# Mutating an antibody Fv against a DUF3562 domain-containing protein

Target, a DUF3562 domain-containing protein (unprefixed residues): MADRAREDEAIHGVVERLTDDLSATRSPAEVEAAVAKAHASFTGRPVREFVPVLVERKARALLSDSRAGQ

Starting Fv (heavy chain H: and light chain L:, each numbered sequentially): VH: QVQLQESGPGLVKPSETLSLTCTVSGYSISSGGELGWIRQPPGKGLEWIGSIVYLLETYYNPSLKTRVTISVDTSKNQFSLKLSSVTAADTAVYYCARIPFIRRGGYYYSPNGFDIWGQGTMVTVSS VL: QSALTQPPSASGSPGQSVTISCTGTSSDVGNINYVSWYQQHPGKAPKLMIYEDSKRPSGVPDRFSGSKSGNTASLTVSGLQAEDEADYYCSSESGKMAPVFGGGTKLTVL

The two are predicted to dock like this:
């Protein structure tokens, strides 16, 4: 329960950082969707401490595959 | 201080398996980070082979992935590369390297750059 | 297309500035994926000079600077010194979470 709250806080930080970094080319909604999809892909992994690091990298990869407006 | 050191045979016969080990000191592999193998044929550029994030993910260069295995031995604080079915095209200097996970406040992030490299070891594939 | 294109060579005289380009597709470089730059002297391992497009690791002099515009990242070396003669590689993560290196640029100090 505390671990879930810490992970959720880290994921919120990923959303904030990516929204700021990509504000010129991606909307906050696009960033949120990519982060949520990336985060869901790590569901069930037993080691959680570094999941947010990999979520950020995967979200960037998902957003890189988007062809709209780029 | 963090140091990485490659070891393994310098000569491998065609069709055999190239096997290298990277010994990590000053840093525990189980403490996070991405550990990678990069190679460089003589006179040519750098090619990423693969990386491992211990207990989470292993990533391989798609052009090599059918022949590559990366593994970790935490008791020796080592990670290893096996590249099967080698040919002369696999002759290169092989490096191990690290991308750190850096704590900022209540979370970790990755700068996505290899900040520590081994010195490299030359592997020649020759009959 | 995940190939990163660099000029094979660049040159400058001591004290001048030189810029090395690294061009990829929007999915390899664009403003979404970070670009890193590595310096490699002959017989030595690569050294990280720039990460996250423009940040310098501790110990890298500020005459090395990175930038990115559109699908092109640039490394600028100002105040060129003889020791800057080396090969330079850009790197980016593609949409497959796999680092791709550019072909390298040999920088000659005249």
């Amino acid at each position: 329960m505390a671990d879930r709250a810490r992970e959720d806080e880290a994921i919120h930080g990923v959303v904030e950082r990516l929204t700021d970094d990509l504000s010129a080319t991606r909307s906050p909604a696009e960033v949120e969707a990519a982060v949520a999809k990336a985060h869901a892909s790590f569901t069930g992994r037993p080691v959680r401490e570094f999941v947010p690091v990999l979520v950020e990298r995967k979200a960037r990869a998902l957003l890189s595959d988007s062809r709209a407006g780029q | 201080q963090v140091q990485l050191q490659e070891s393994g045979p310098g000569l491998v016969k065609p069709s055999e398996t190239l096997s290298l080990t990277c010994t990590v000191s000053g840093y525990s592999i189980s403490s996070g980070g991405e550990l990678g193998w990069i190679r460089q044929p003589p006179g040519k550029g750098l090619e990423w082979i693969g990386s491992i994030v211990y207990l989470l993910e292993t990533y391989y260069n798609p052009s090599l992935k059918t022949r590559v295995t990366i593994s970790v031995d935490t008791s020796k604080n080592q990670f290893s590369l096996k590249l099967s079915s080698v040919t002369a095209a696999d002759t290169a200097v092989y490096y191990c390297a690290r991308i750190p996970f850096i704590r900022r406040g209540g979370y970790y992030y990755s700068p996505n750059g290899f900040d520590i490299w081994g010195q490299g070891t030359m592997v020649t594939v020759s009959s | 297309q995940s190939a990163l294109t660099q000029p094979p060579s660049a040159s400058g005289s001591p004290g001048q500035s030189v810029t090395i380009s690294c061009t990829g597709t929007s999915s390899d470089v664009g403003n979404i994926n970070y670009v890193s730059w590595y310096q490699q002297h002959p017989g030595k391992a690569p050294k990280l000079m720039i990460y996250e497009d423009s940040k310098r690791p501790s110990g890298v002099p500020d005459r090395f600077s990175g930038s990115k515009s559109g699908n092109t990242a640039s490394l600028t070396v100002s105040g060129l010194q003889a020791e800057d003669e080396a090969d330079y590689y850009c790197s980016s993560e593609s949409g497959k979470m796999a680092p791709v290196f550019g072909g390298g640029t040999k920088l000659t100090v005249l």

All structures and outcomes here were computed, not measured in experiments.

## Design 1: H:L56M/H:Y59R

Both mutations lay in CDR-H2. H:L56 had rested against the target's F50 and L54 and made a backbone hydrogen bond to R45, while H:Y59 only grazed L54. The complex with H:L56M/H:Y59R was predicted to be tighter than the starting one, so this became the best design so far.

H:M56 lay against R45, V47 and L54, and H:R59 against R57 despite their like charges. H:E57 traded its salt bridge with R45 for bridges with R57 and K58, while L:E93 lost its bridge to R57. Flexible methionine may have suited this largely nonpolar patch, though neither mutation was tested alone.

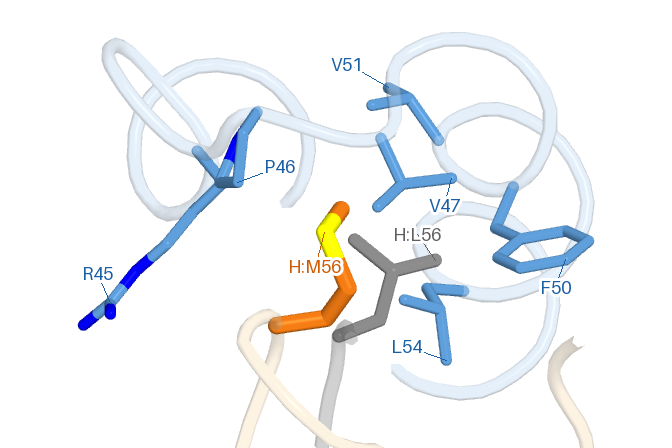
H:L56M beside target R45, V47, F50 and L54, with the old side chain gray, the new one orange and target residues blue. In every panel, a dashed line is a polar contact in that particular model; the description keeps to bonds found in a majority of the models.

## Design 2: H:M56E/H:E57R

H:M56 had contacted R45, V47 and L54, and H:E57 had touched F42 and paired with R57 and K58. H:M56E/H:E57R was predicted to be highly detrimental to binding relative to the best design so far.

The model could not place this binder reliably, so its contacts were unknown. Putting a charge against nonpolar residues and reversing one that formed salt bridges were both plausible causes.

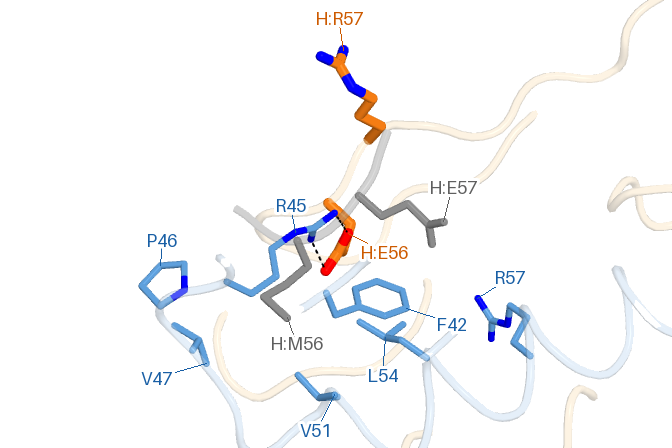
H:M56E/H:E57R with target F42, R45, V47, L54 and R57.

## Design 3: H:R59I/H:F101V

H:R59 had lain against R57, and H:F101 in CDR-H3 had covered F50, V53 and L54. The binder was altered by H:R59I/H:F101V, and its modelled grip became much looser than that of the best design so far.

H:I59 scarcely reached R57, H:V101 kept only F50, and H:E57 lost its contacts with F42 and R57. Valine was probably too small to span the nonpolar helix face, although the shorter side chain at H:59 could also have contributed.

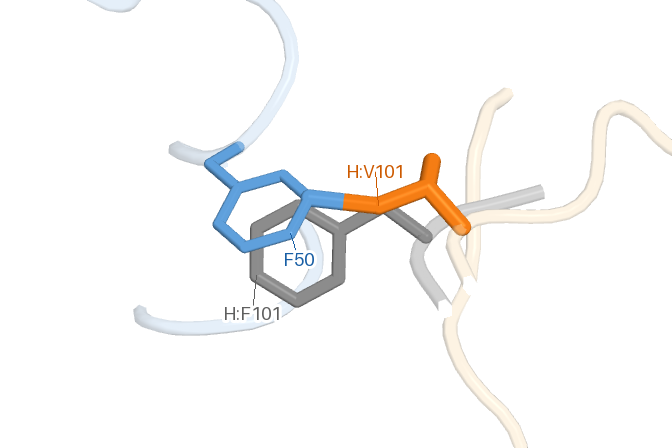
H:F101V with target F50, the old binder superimposed on the new pose.

## Design 4: L:G30R

L:G30 in CDR-L1 had made no consistent contact with the target. Compared with the best design so far, the binder carrying L:G30R showed essentially no change in predicted affinity, and the mutation was not kept.

L:R30 sat near the similarly charged R26, and L:I32 lost its contacts with L22 and R60. These changes looked unfavorable, so the contacts did not explain the neutral result.

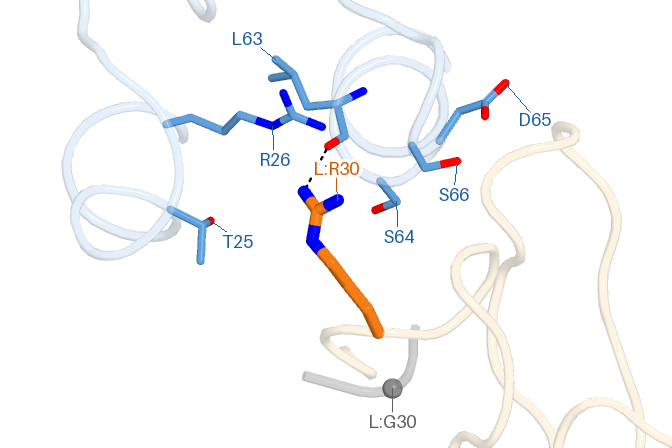
L:G30R near target T25, R26 and S64, the old binder superimposed on the new pose.

## Design 5: H:E57D/H:Y108L

H:E57 had contacted F42, R57 and K58, while H:Y108 in CDR-H3 had covered E49, F50 and V53. H:E57D/H:Y108L yielded a binder expected to grip about as firmly as the best design so far, which stayed in place.

H:D57 kept F42 and the salt bridge to R57 but lost K58. H:L108 reached the same residues as tyrosine, and H:M56 added P46 and F50. Preserving an acid and a bulky nonpolar group apparently sufficed here.

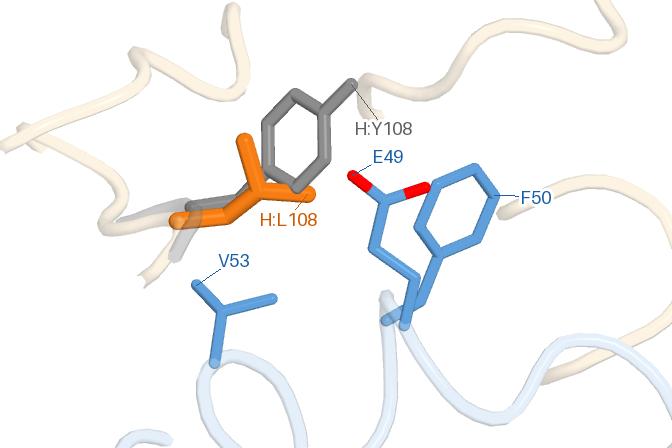
H:Y108L with target E49, F50 and V53.

## Design 6: H:Y109D/L:D28E

H:Y109 in CDR-H3 had only brushed V53, and L:D28 in CDR-L1 had formed a salt bridge with R26. The complex with H:Y109D/L:D28E was predicted to be about as tight as with the best design so far, and the pair was dropped.

H:D109 lay near the target's acidic E56, L:E28 found no lasting partner, and L:N31 gained a hydrogen bond to T25. The R26 bridge seemed dispensable, as exposed ion pairs often are.

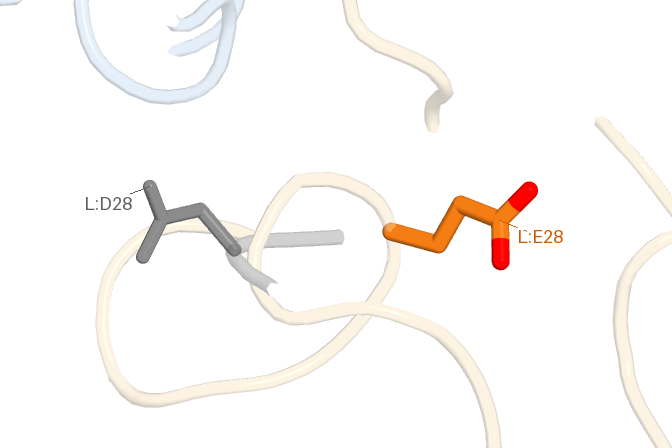
L:D28E, with the old binder superimposed on the new pose and no target residue near enough to draw.

## Design 7: H:Y107R/L:D28W

H:Y107 in CDR-H3 had touched A10, and L:D28 still paired with R26. H:Y107R/L:D28W was predicted to be beneficial for binding relative to the best design so far, and both mutations were carried forward.

H:R107 sat near the like charge of R17, L:W28 had no stable contact, and H:R59 no longer rested against R57. The contacts did not account for the gain, and neither mutation could be credited alone.

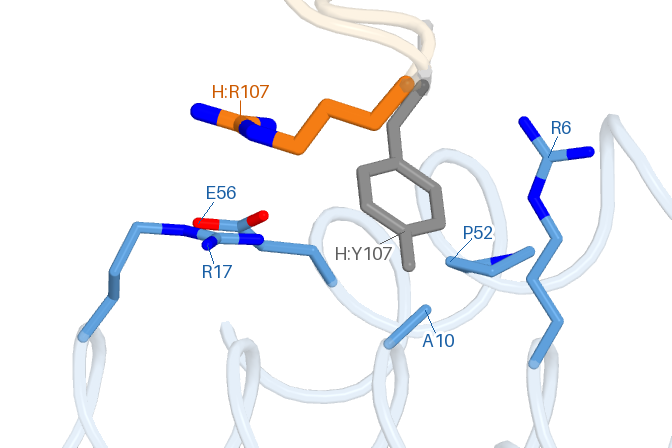
H:Y107R with target R6, A10, R17, P52 and E56.

## Design 8: H:L55D

H:L55 in CDR-H2 had nestled against P46 and V47 in a target loop. When the binder was altered by H:L55D, its computed grip loosened greatly compared with the best design so far.

H:D55 only skimmed R45, P46 and V47. Proline and valine offer a carboxylate nothing to replace its surrounding water, so this site probably needed a nonpolar side chain. A new hydrogen bond from H:Y108 to E49 did not compensate.

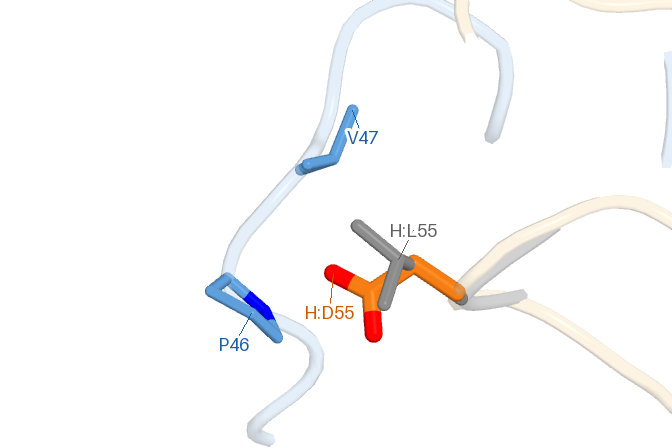
H:L55D with target P46 and V47.

## Design 9: H:M56I/H:Y108L

H:M56 had lain against R45, V47 and L54, and H:Y108 against E49, F50 and V53. In comparison to the best design so far, the binder carrying H:M56I/H:Y108L showed a large loss of predicted affinity.

H:I56 reached F42, V47, F50 and L54 and made a backbone hydrogen bond to R45, but H:L55 lost P46 and H:L108 kept only F50. Since H:Y108L had been tolerated in design 5, branched isoleucine may have shifted the fit, although the accompanying residues differed too.

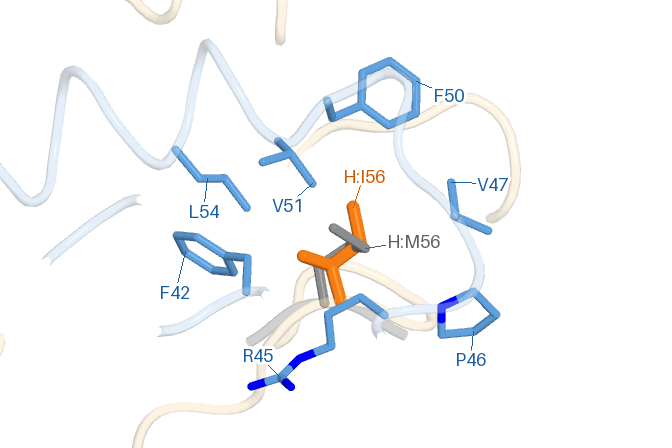
H:M56I with target F42, R45, P46, V47, F50 and L54.

## Design 10: L:N33D

L:N33 in CDR-L1 had hydrogen-bonded to S64. L:N33D yielded a binder predicted to grip less firmly than the best design so far.

L:D33 leaned against R60 without forming a salt bridge, and the bond to S64 disappeared. Unlike asparagine, aspartate cannot donate a side-chain hydrogen bond, which may explain the loss.

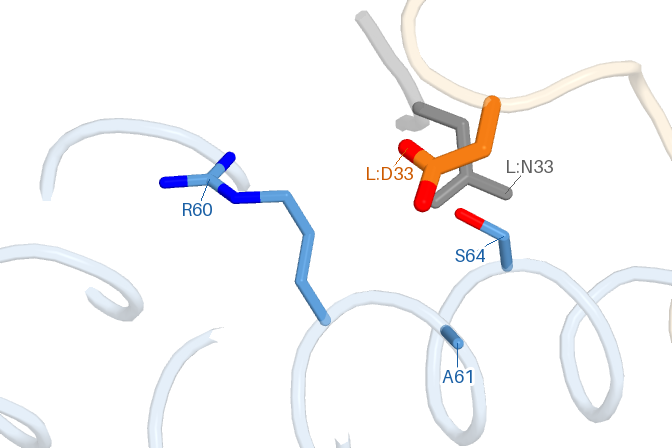
L:N33D with target R60, A61 and S64.

## Design 11: H:S110R/L:M97I

H:S110 in CDR-H3 had just grazed V53, while L:M97 in CDR-L3 had stretched across K58, A61 and L62. The modelled complex with H:S110R/L:M97I was looser than with the best design so far.

H:R110 pressed against R57, and L:I97 had no persistent contact. The salt bridges from H:E34 to R57 and from H:E57 to K58 vanished. Losing methionine's reach or disturbing these ion pairs could each have mattered.

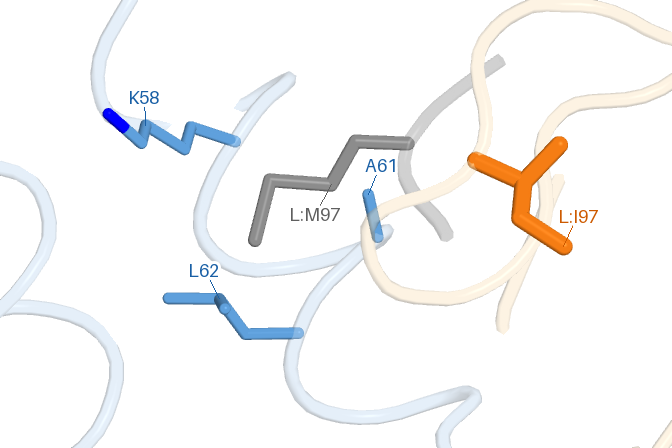
L:M97I with target K58, A61 and L62.

## Design 12: H:N112R

H:N112 in CDR-H3 had touched R57. H:N112R was predicted to benefit binding relative to the best design so far, and it was kept.

H:R112 lay against R57, H:R59 regained contact with that residue, and H:E34 lost its salt bridge to it. In CDR-L1, L:S27 gained a backbone hydrogen bond with S66, and L:W28 reached S64. Arginines can stack despite their charge, especially with acids nearby, but the gain may equally have come from the light chain settling closer.

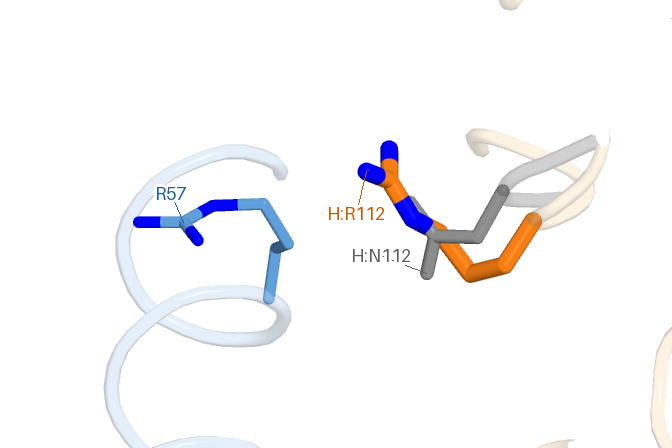
H:N112R with target R57.

## Design 13: H:M56L/H:R107Y

These mutations restored two starting residues. H:M56 had contacted R45, V47 and L54, and H:R107 had sat near R17. With H:M56L/H:R107Y, the binder's predicted grip was much looser than that of the best design so far.

H:L56 touched R45, F50 and L54 but not V47, and H:Y107 rested against R17. H:L55 lost P46, as in design 9, and the new L:S27 and L:W28 contacts disappeared. This again suggested a preference for unbranched methionine at H:56, without excluding a role for H:107.

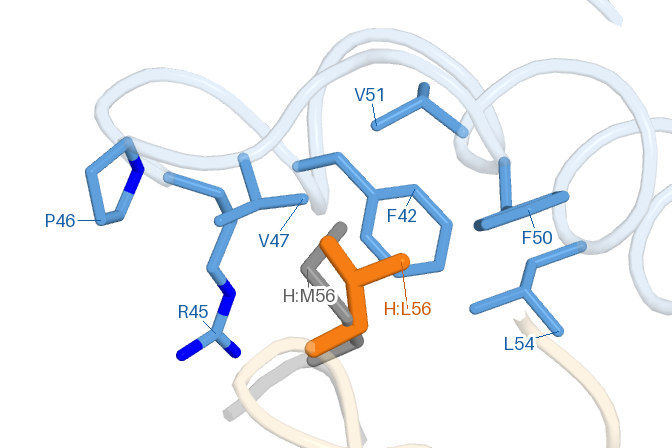
H:M56L with target R45, P46, V47, F50 and L54.

## Design 14: H:G32Q/H:Y108F

H:G32 in CDR-H1 had been at the edge of F50, and H:Y108 had covered E49, F50 and V53. Compared with the best design so far, the binder carrying H:G32Q/H:Y108F showed a loss of computed affinity.

H:Q32 remained marginal, H:F108 lost V53, H:L55 lost V47, and L:W28 lost S64. Leucine had been tolerated at H:108 in design 5, so the missing hydroxyl was not an obvious explanation. Replacing glycine may instead have strained CDR-H1.

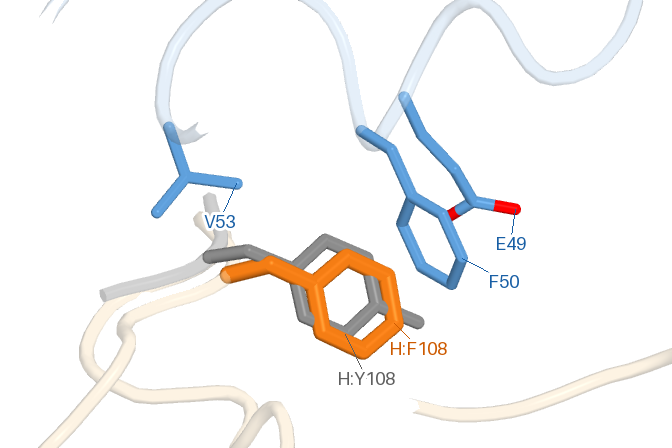
H:Y108F with target E49, F50 and V53.

## Design 15: H:S31D/H:L55H

H:S31 in CDR-H1 had only brushed F50, while H:L55 had lain against P46 and V47. H:S31D/H:L55H yielded a binder expected to grip far less firmly than the best design so far.

H:D31 stayed peripheral, H:H55 kept P46 but lost V47, and the backbone bond between L:S27 and S66 broke. Together with design 8, this suggested that polar residues suited H:55 poorly, though H:S31D may have shared the cost.

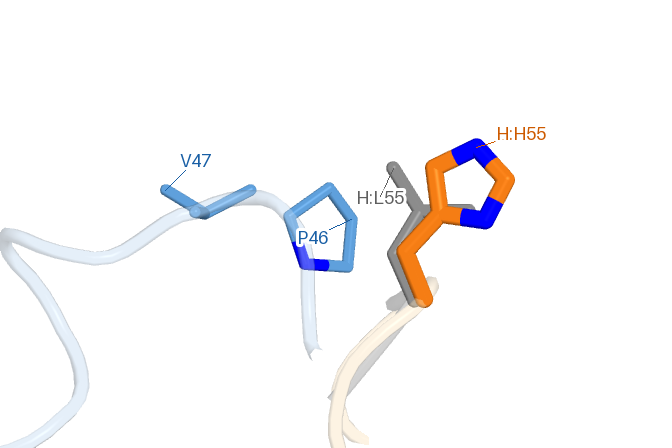
H:L55H with target P46 and V47.

## The best design overall

Design 12 was the best, carrying H:L56M/H:Y59R/H:Y107R/H:N112R/L:D28W. Its interface was modelled with confidence, and it was predicted to bind far better than the starting Fv.

Final sequence: VH: QVQLQESGPGLVKPSETLSLTCTVSGYSISSGGELGWIRQPPGKGLEWIGSIVYLMETRYNPSLKTRVTISVDTSKNQFSLKLSSVTAADTAVYYCARIPFIRRGGRYYSPRGFDIWGQGTMVTVSS VL: QSALTQPPSASGSPGQSVTISCTGTSSWVGNINYVSWYQQHPGKAPKLMIYEDSKRPSGVPDRFSGSKSGNTASLTVSGLQAEDEADYYCSSESGKMAPVFGGGTKLTVL

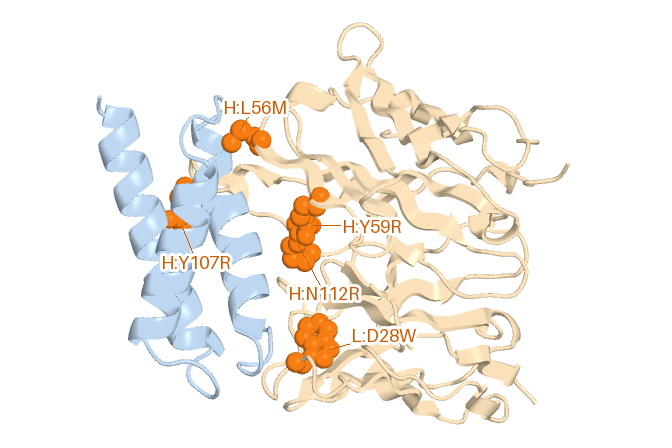
The whole final complex, with the target pale blue, the binder pale orange and side chains differing from the start as orange spheres.

## What the predictions favored against this target

The predictions favored nonpolar coverage of the target's P46–V47 loop and of F50, V53 and L54 on the adjoining helix. That meant leucine at H:55, methionine at H:56, phenylalanine at H:101 and a bulky residue such as tyrosine at H:108. The evidence was most direct for H:55, since the others were changed only in pairs.

Around R57 and K58, they favored an acid at H:57, with L:E93 also pairing with R57. Arginine at H:112 improved predicted binding on its own, and arginines at H:59 and H:107 arrived in favorable pairs, so a nearby like charge was not enough to reject a mutation. Toward the end of the helix, the predictions favored neutral asparagine at L:33 and, less certainly, methionine at L:97.

They argued against polar residues at H:55, charged or branched ones at H:56, charge reversal at H:57, a small residue at H:101 and an acid at L:33.